The binder covers a patch of a Methylobacterium metallophosphoesterase where an exposed helix lies near two loops, mixing hydrophobic side chains with charged ones. All structures and effects here are computed, so each verdict comes from a prediction rather than an experiment.

Target sequence: MTTFFTADTHFFHAGVLRMSDRPFVDIAEHNELLVQSWNAVVGPRDEVWHLGDFGMGGTPEQYAALFKRLRGRKYLVRGNHDRTKTTSLGWHEQHELVSRRIEGQRVILCHYPMRAWVGAWRGSIQLFGHTHGLLPDTSQSCDVGVDRWSYRPVTLGEIRERLAATTDQPEEKVRGAALEAEDDGEG

Starting binder: MARRSSEADEELRRALERAIEKYGGDASVEVREELKEVLKRRGERFIFVRIHPLKRLSGNRYEASAEVIYKDRKGRFQLARLEARLRLRR

Modelled complex:
Amino acid sequence: MTTFFTADTHFFHAGVLRMSDRPFVDIAEHNELLVQSWNAVVGPRDEVWHLGDFGMGGTPEQYAALFKRLRGRKYLVRGNHDRTKTTSLGWHEQHELVSRRIEGQRVILCHYPMRAWVGAWRGSIQLFGHTHGLLPDTSQSCDVGVDRWSYRPVTLGEIRERLAATTDQPEEKVRGAALEAEDDGEG
Amino acid sequence: MARRSSEADEELRRALERAIEKYGGDASVEVREELKEVLKRRGERFIFVRIHPLKRLSGNRYEASAEVIYKDRKGRFQLARLEARLRLRR
């Protein structure tokens, strides 16, 4: 059993192809690749956290049919476009913001990137979507949307590798380090 | 989606290798164009490539790697993982 993360699939959203420069001839091709990419890595007993913006457009019947094709136990962290067609699907849990220990790692899950989050000084990481790859990661925060990850869900191991290659620290830790340096210098 | 080994996609691997040897480690545009030409000659459609940063093995030896998504002649999505070992001069 492995836990995966993804976001911003935008199923059925023809406009996303142009807005995010996704290289598909139409929305049908887009949806099909994303389903196949999901199922190429996610097994039937795995878990997937979708950090929001599952789809836009389409009919409730299309959402239900597509959702049934996606492998794994699915969790939703709602984004700004996740309405009844999405929220009515068979998600195991639904949240707007949630803190979880997953595979020994404290993760803070929100559709939006956060400037500060619980436990950053103790090594928690913030996973987000929304920005479609336009907001740089930090050493402890990462866009898990499909635009950053070859249109597939990702594991914590893969996320940790990318974060380890990132030297920019979260804003809260940069400010906290400055405050500690000032205290040490007042002696 | 089927995942293909580097040996199963040798022609694409050579295209990756050639583009980097000729144009250097930051040759992403050239890699993309070489891959598109190979696929076009096969009647297949390029969709997407992710080119990983070069991994230094030793001295002037490097490992280049990429993931290519394409549609084959039967319209099926294919993922090719490409790996090439090469020497770059300075």

Each design is compared with the template, the best binder so far. Swapped residues belong to the binder, and the residues they touch belong to the target.

## Design 1

Arg50, on the binder's first strand, hydrogen-bonds to the target's Ser150 and Arg148 backbone, close to the like-charged Arg162. Phe77, on the fourth strand, rests against Glu29, Glu32, Leu33 and Gln36 of the target helix. What do Arg50His and Phe77Thr do?

The design scores far below the template and cannot be placed reliably. Threonine probably covers too little of the helix, though either swap could be responsible.

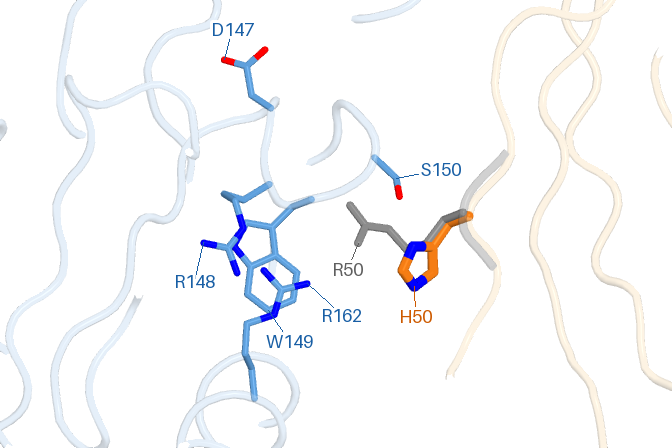
Arg50His overlaid on the template's pose near Arg148 and Ser150, with the old side chain gray, the new one orange and target residues blue. Only one of the repeated predictions is pictured each time, with dashes for its possible hydrogen bonds; only those that persist from model to model count as bonds in the text.

## Design 2

Met1, in the binder's opening loop, touches Leu33, while first-strand Arg45 forms a salt bridge with Glu29. How do Met1Asp, Arg45Gln and Arg50Gln fare?

Predicted binding is much weaker, with no dependable pose. Neutral glutamine cannot keep the salt bridge, which may contribute.

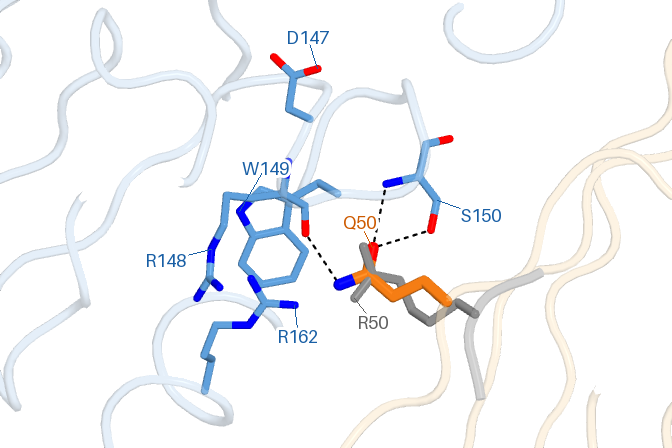
Arg50Gln beside the target's Arg148, Ser150 and Arg162.

## Design 3

Arg45Lys and Arg50Lys retain both positive charges, and Ala64Gly changes a third-strand residue with no steady contact. What follows?

The score falls below the template's, and the placement is uncertain. Lysine may not reproduce arginine's hydrogen bonds, and glycine may loosen the strand.

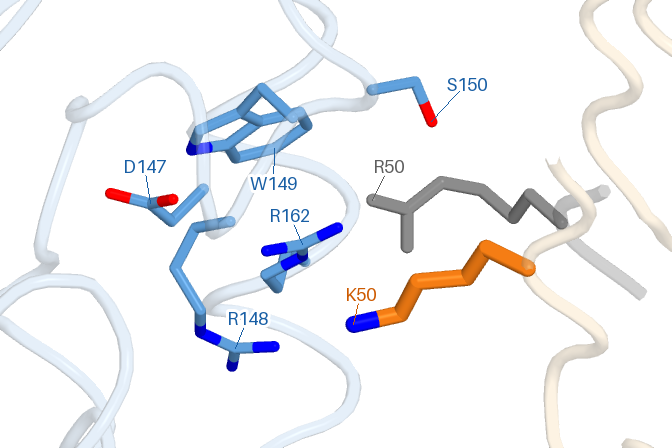
Arg50Lys near the target's Arg148 and Ser150.

## Design 4

Glu67, on the third strand, grazes Ser150. What happens when Glu67His joins Met1Tyr and Arg50Asn?

This design is predicted to bind far more weakly. Without a trustworthy pose, contacts cannot explain why.

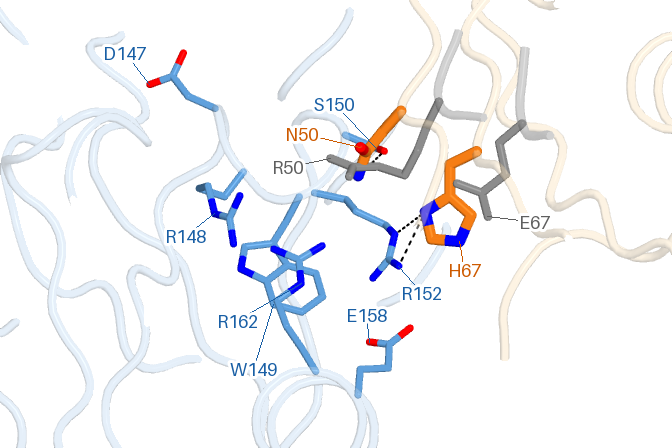
Arg50Asn and Glu67His with the target's Arg148, Ser150 and Arg152.

## Design 5

First-strand Phe48 lies against Pro23, Ser150 and Tyr151. On the third strand, Ile69 touches Leu33 and Lys71 pairs with Glu29. Where do Phe48Asn, Ile69Val and Lys71Arg rank?

They score far below the template, leaving the pose unresolved. Two hydrophobic side chains shrink together, which may leave gaps.

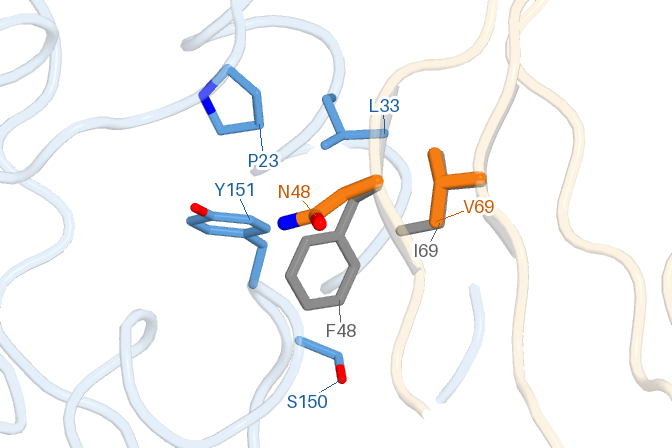
Phe48Asn and Ile69Val overlaid on the template's pose by Pro23, Leu33 and Tyr151.

## Design 6

Both Phe48 and Glu67 neighbour Ser150. What comes of Phe48Gly with Glu67Gln?

Much weaker binding is predicted, with no clear docking position. Glycine offers no side chain to Tyr151 and might also destabilise the strand.

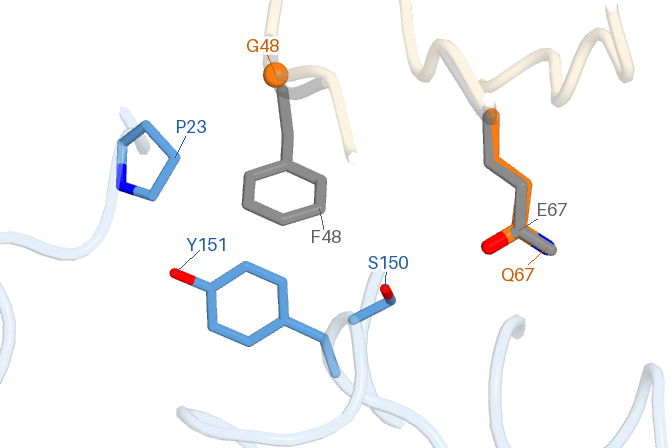
Phe48Gly and Glu67Gln overlaid on the template's pose near Pro23, Ser150 and Tyr151.

## Design 7

How does the third strand respond to Glu67Pro, beside Ser150, and Lys71Arg, opposite Glu29?

The design lands far below the template, its pose in doubt. Proline lacks the backbone hydrogen used in strand pairing, so it may disturb the sheet.

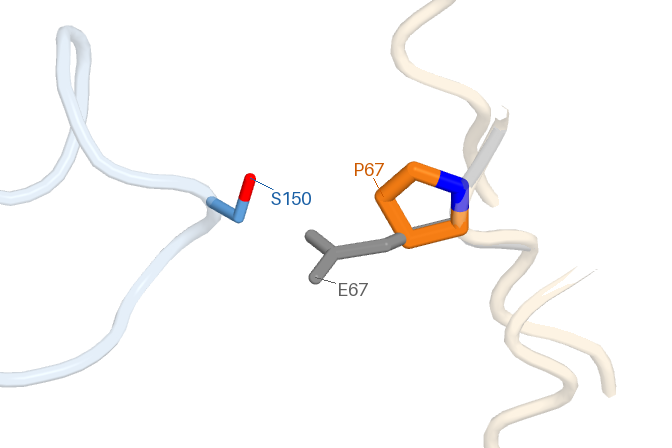
Glu67Pro overlaid on the template's pose beside Ser150.

## Design 8

Arg45Leu replaces a partner of Glu29, while Phe48Tyr and Glu67Met alter two neighbours of Ser150. What is the effect?

Predicted binding weakens sharply, and no convincing arrangement emerges. The lost salt bridge is one possible cause.

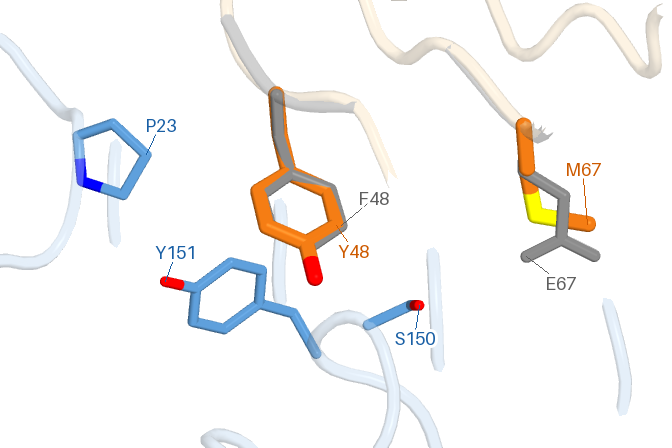
Phe48Tyr and Glu67Met overlaid on the template's pose near Ser150 and Tyr151.

## Design 9

Arg3, in the opening loop, has no lasting contact. How does Arg3Gln do alongside Arg50Pro, facing Arg148 and Ser150, and Ile69Leu, facing Leu33?

It scores below the template. Pro50 only brushes Ser150, Leu69 still touches Leu33, and Gln3 stays clear. The binder's Ile47 gains Pro23, but Met1 leaves Leu33. Losing Arg50's hydrogen bonds with little in exchange probably contributes.

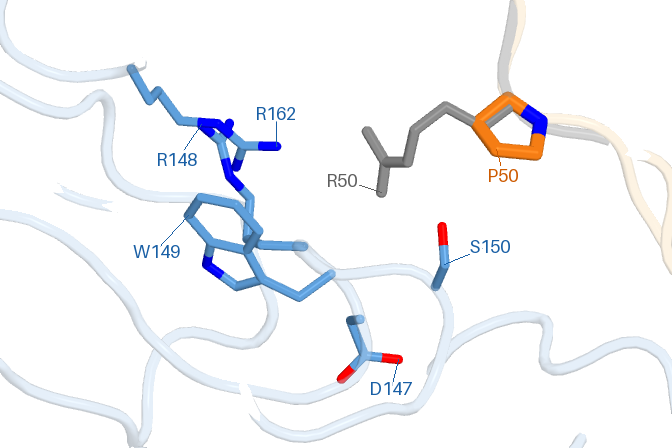
Arg50Pro beside the target's Arg148, Trp149 and Ser150.

## Design 10

Lys71 and Phe77 both meet Glu29. What results from Lys71Gln and Phe77Tyr, together with Arg3His?

Binding is predicted to be far weaker, and the geometry is unreliable. Glutamine gives up a salt bridge, and tyrosine's hydroxyl may fit poorly against the helix.

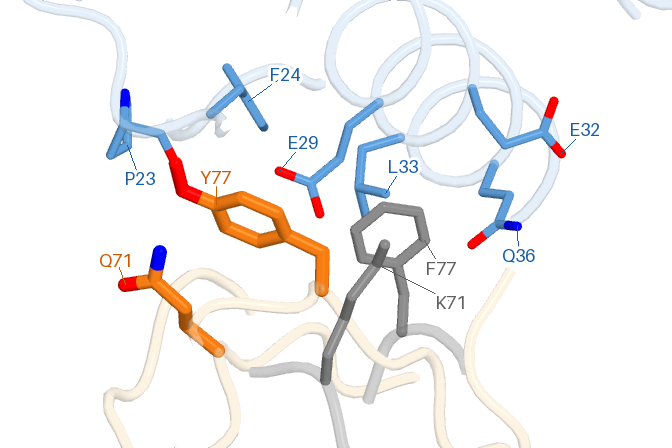
Phe77Tyr and Lys71Gln with the target's Glu29, Glu32 and Leu33.

## Design 11

Met1 and Phe77 share Leu33 as a partner. How do Met1Ala and Phe77Leu compare?

The pair scores well below the template, without a settled pose. Both side chains stay hydrophobic but shrink, perhaps leaving the helix less covered.

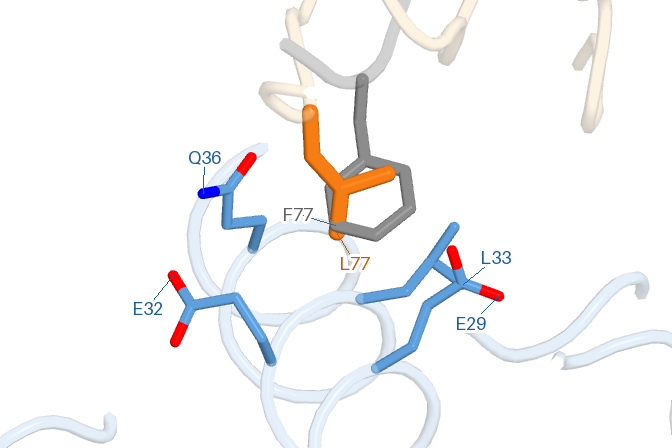
Phe77Leu near the target's Glu29, Leu33 and Gln36.

## Design 12

First-strand Ile47 sits against Phe24. What if Ile47Leu accompanies Arg50Ala and Phe77Leu?

The score drops far below the template's, and the placement is doubtful. Phe77Leu recurs from the previous design, making it a suspect, though it is never tested alone.

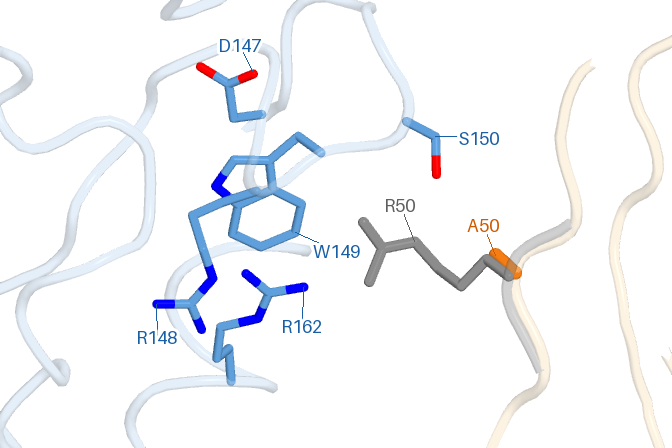
Arg50Ala overlaid on the template's pose near Arg148 and Ser150.

## Design 13

What do Met1Arg and Phe77Met, both at positions touching Leu33, bring?

They bring much weaker predicted binding and an ill-defined complex. Flexible methionine may be a poor substitute for a flat ring.

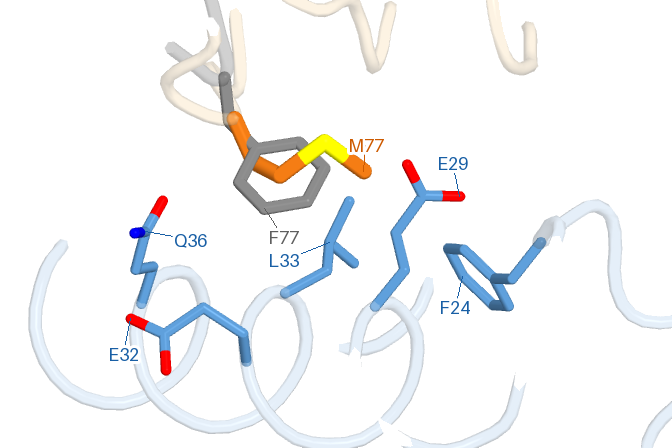
Phe77Met with the target's Phe24, Glu29 and Leu33.

## Design 14

Arg81, on the fourth strand, has no steady partner. How does Arg81Tyr fare with Arg45Lys, opposite Glu29, and Arg50Lys, opposite Arg148?

The design scores below the template. Tyr81 leans on and hydrogen-bonds to Arg152, but Lys45 loses the salt bridge. Lys50 loses the hydrogen bonds while sitting near positive Arg148 and Arg162. These losses seem to outweigh the new contact.

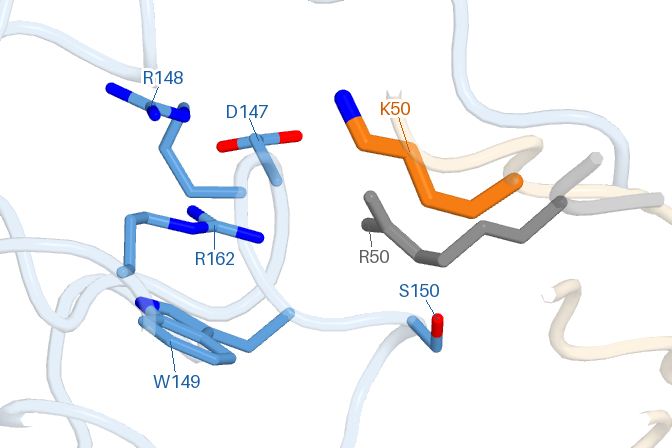
Arg50Lys near the target's Arg148 and Arg162.

## Design 15

Arg45Glu and Phe77Arg change two residues touching Glu29. With Arg81Tyr added, what is the outcome?

Far weaker binding is predicted, with no credible pose. Glu45 would be expected to repel Glu29, and Arg77 puts a charge beside hydrophobic Leu33.

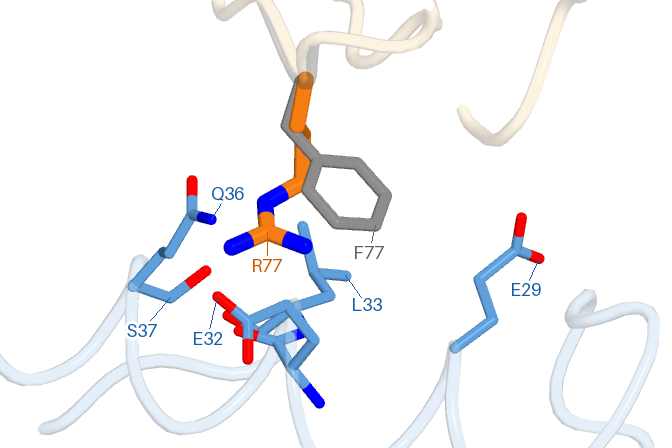
Phe77Arg overlaid on the template's pose by Glu29, Glu32 and Leu33.

## Design 16

Met1 touches Leu33, whereas fourth-strand Leu79 makes no steady contact. What do Met1Leu and Leu79Arg do?

This design scores far above the template and replaces it, so both swaps carry forward. Leu1 merely grazes Ala40. Arg79 hydrogen-bonds to Ser37 and the Ser150 backbone, and lies against Arg152 despite their like charges. Its long polar side chain links the target's helix and loop, the likelier source of the gain, although neither swap is isolated.

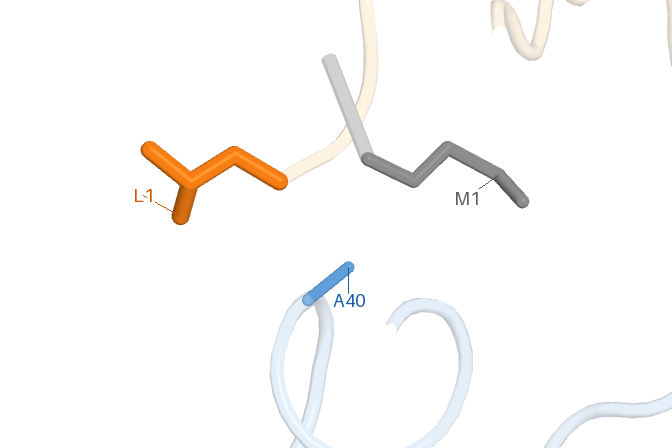
Met1Leu near the target's Ala40, with the two binders superimposed.

## Design 17

In this template, Arg50 touches Arg148 and hydrogen-bonds to Ser150 and the Asp147 backbone, still near Arg162. Phe48 meets Pro23, Ser150 and Tyr151, and Ile69 meets Leu33. How do Phe48Ser, Arg50Leu and Ile69Leu fare?

The design is predicted to bind more tightly, and all three swaps are kept. Ser48 hydrogen-bonds to Ser150 and still touches Tyr151, Leu50 settles against Trp149, and Leu69 reaches both Leu33 and Tyr151.

Elsewhere on the binder, Arg45 gains a hydrogen bond to the Pro23 backbone, Ile47 reaches Tyr151 and Pro53 meets Ala165, while Glu67 loses a hydrogen bond to Ser150. Better packing around the target's aromatic rings and less repulsion from Arg162 may explain the gain, but no single swap can take the credit.

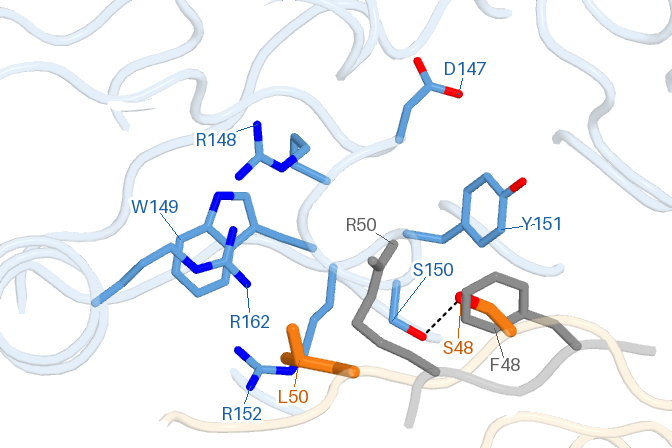
Arg50Leu and Phe48Ser with the target's Trp149, Ser150 and Tyr151.

## The resulting binder

Design 17 is the best overall, scoring far above the start with a confidently predicted interface. It carries Met1Leu, Phe48Ser, Arg50Leu, Ile69Leu and Leu79Arg.

Final binder: LARRSSEADEELRRALERAIEKYGGDASVEVREELKEVLKRRGERFISVLIHPLKRLSGNRYEASAEVLYKDRKGRFQRARLEARLRLRR

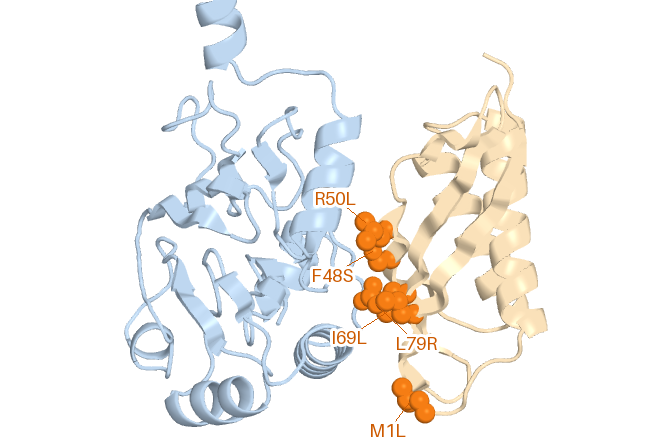
The final complex, with the target pale blue, the binder pale orange and side chains that differ from the start as orange spheres.

## What this target wants

Along the target helix, the predictions favor binder Arg45 and Lys71 paired with Glu29, and Phe77 covering Leu33. Every design altering one of these scores lower, though always alongside other swaps. They also favor a long hydrogen-bond donor, Arg79, spanning the target's Ser37 and Ser150.

Against the target's loops, they favor hydrophobic side chains: Ile47 on Phe24 and Tyr151, Leu69 between Leu33 and Tyr151, and Leu50 on Trp149. Small, polar Ser48 suits Ser150, and acidic Glu67 ends up paired with Arg152. Other swaps at binder positions 48 and 50 appear only in lower-scoring designs from the first template, so the fit probably depends on both side chain and neighbours.

The predictions argue against removing positive charge opposite Glu29, replacing the Phe77 ring, or putting glycine or proline into the binder's strands.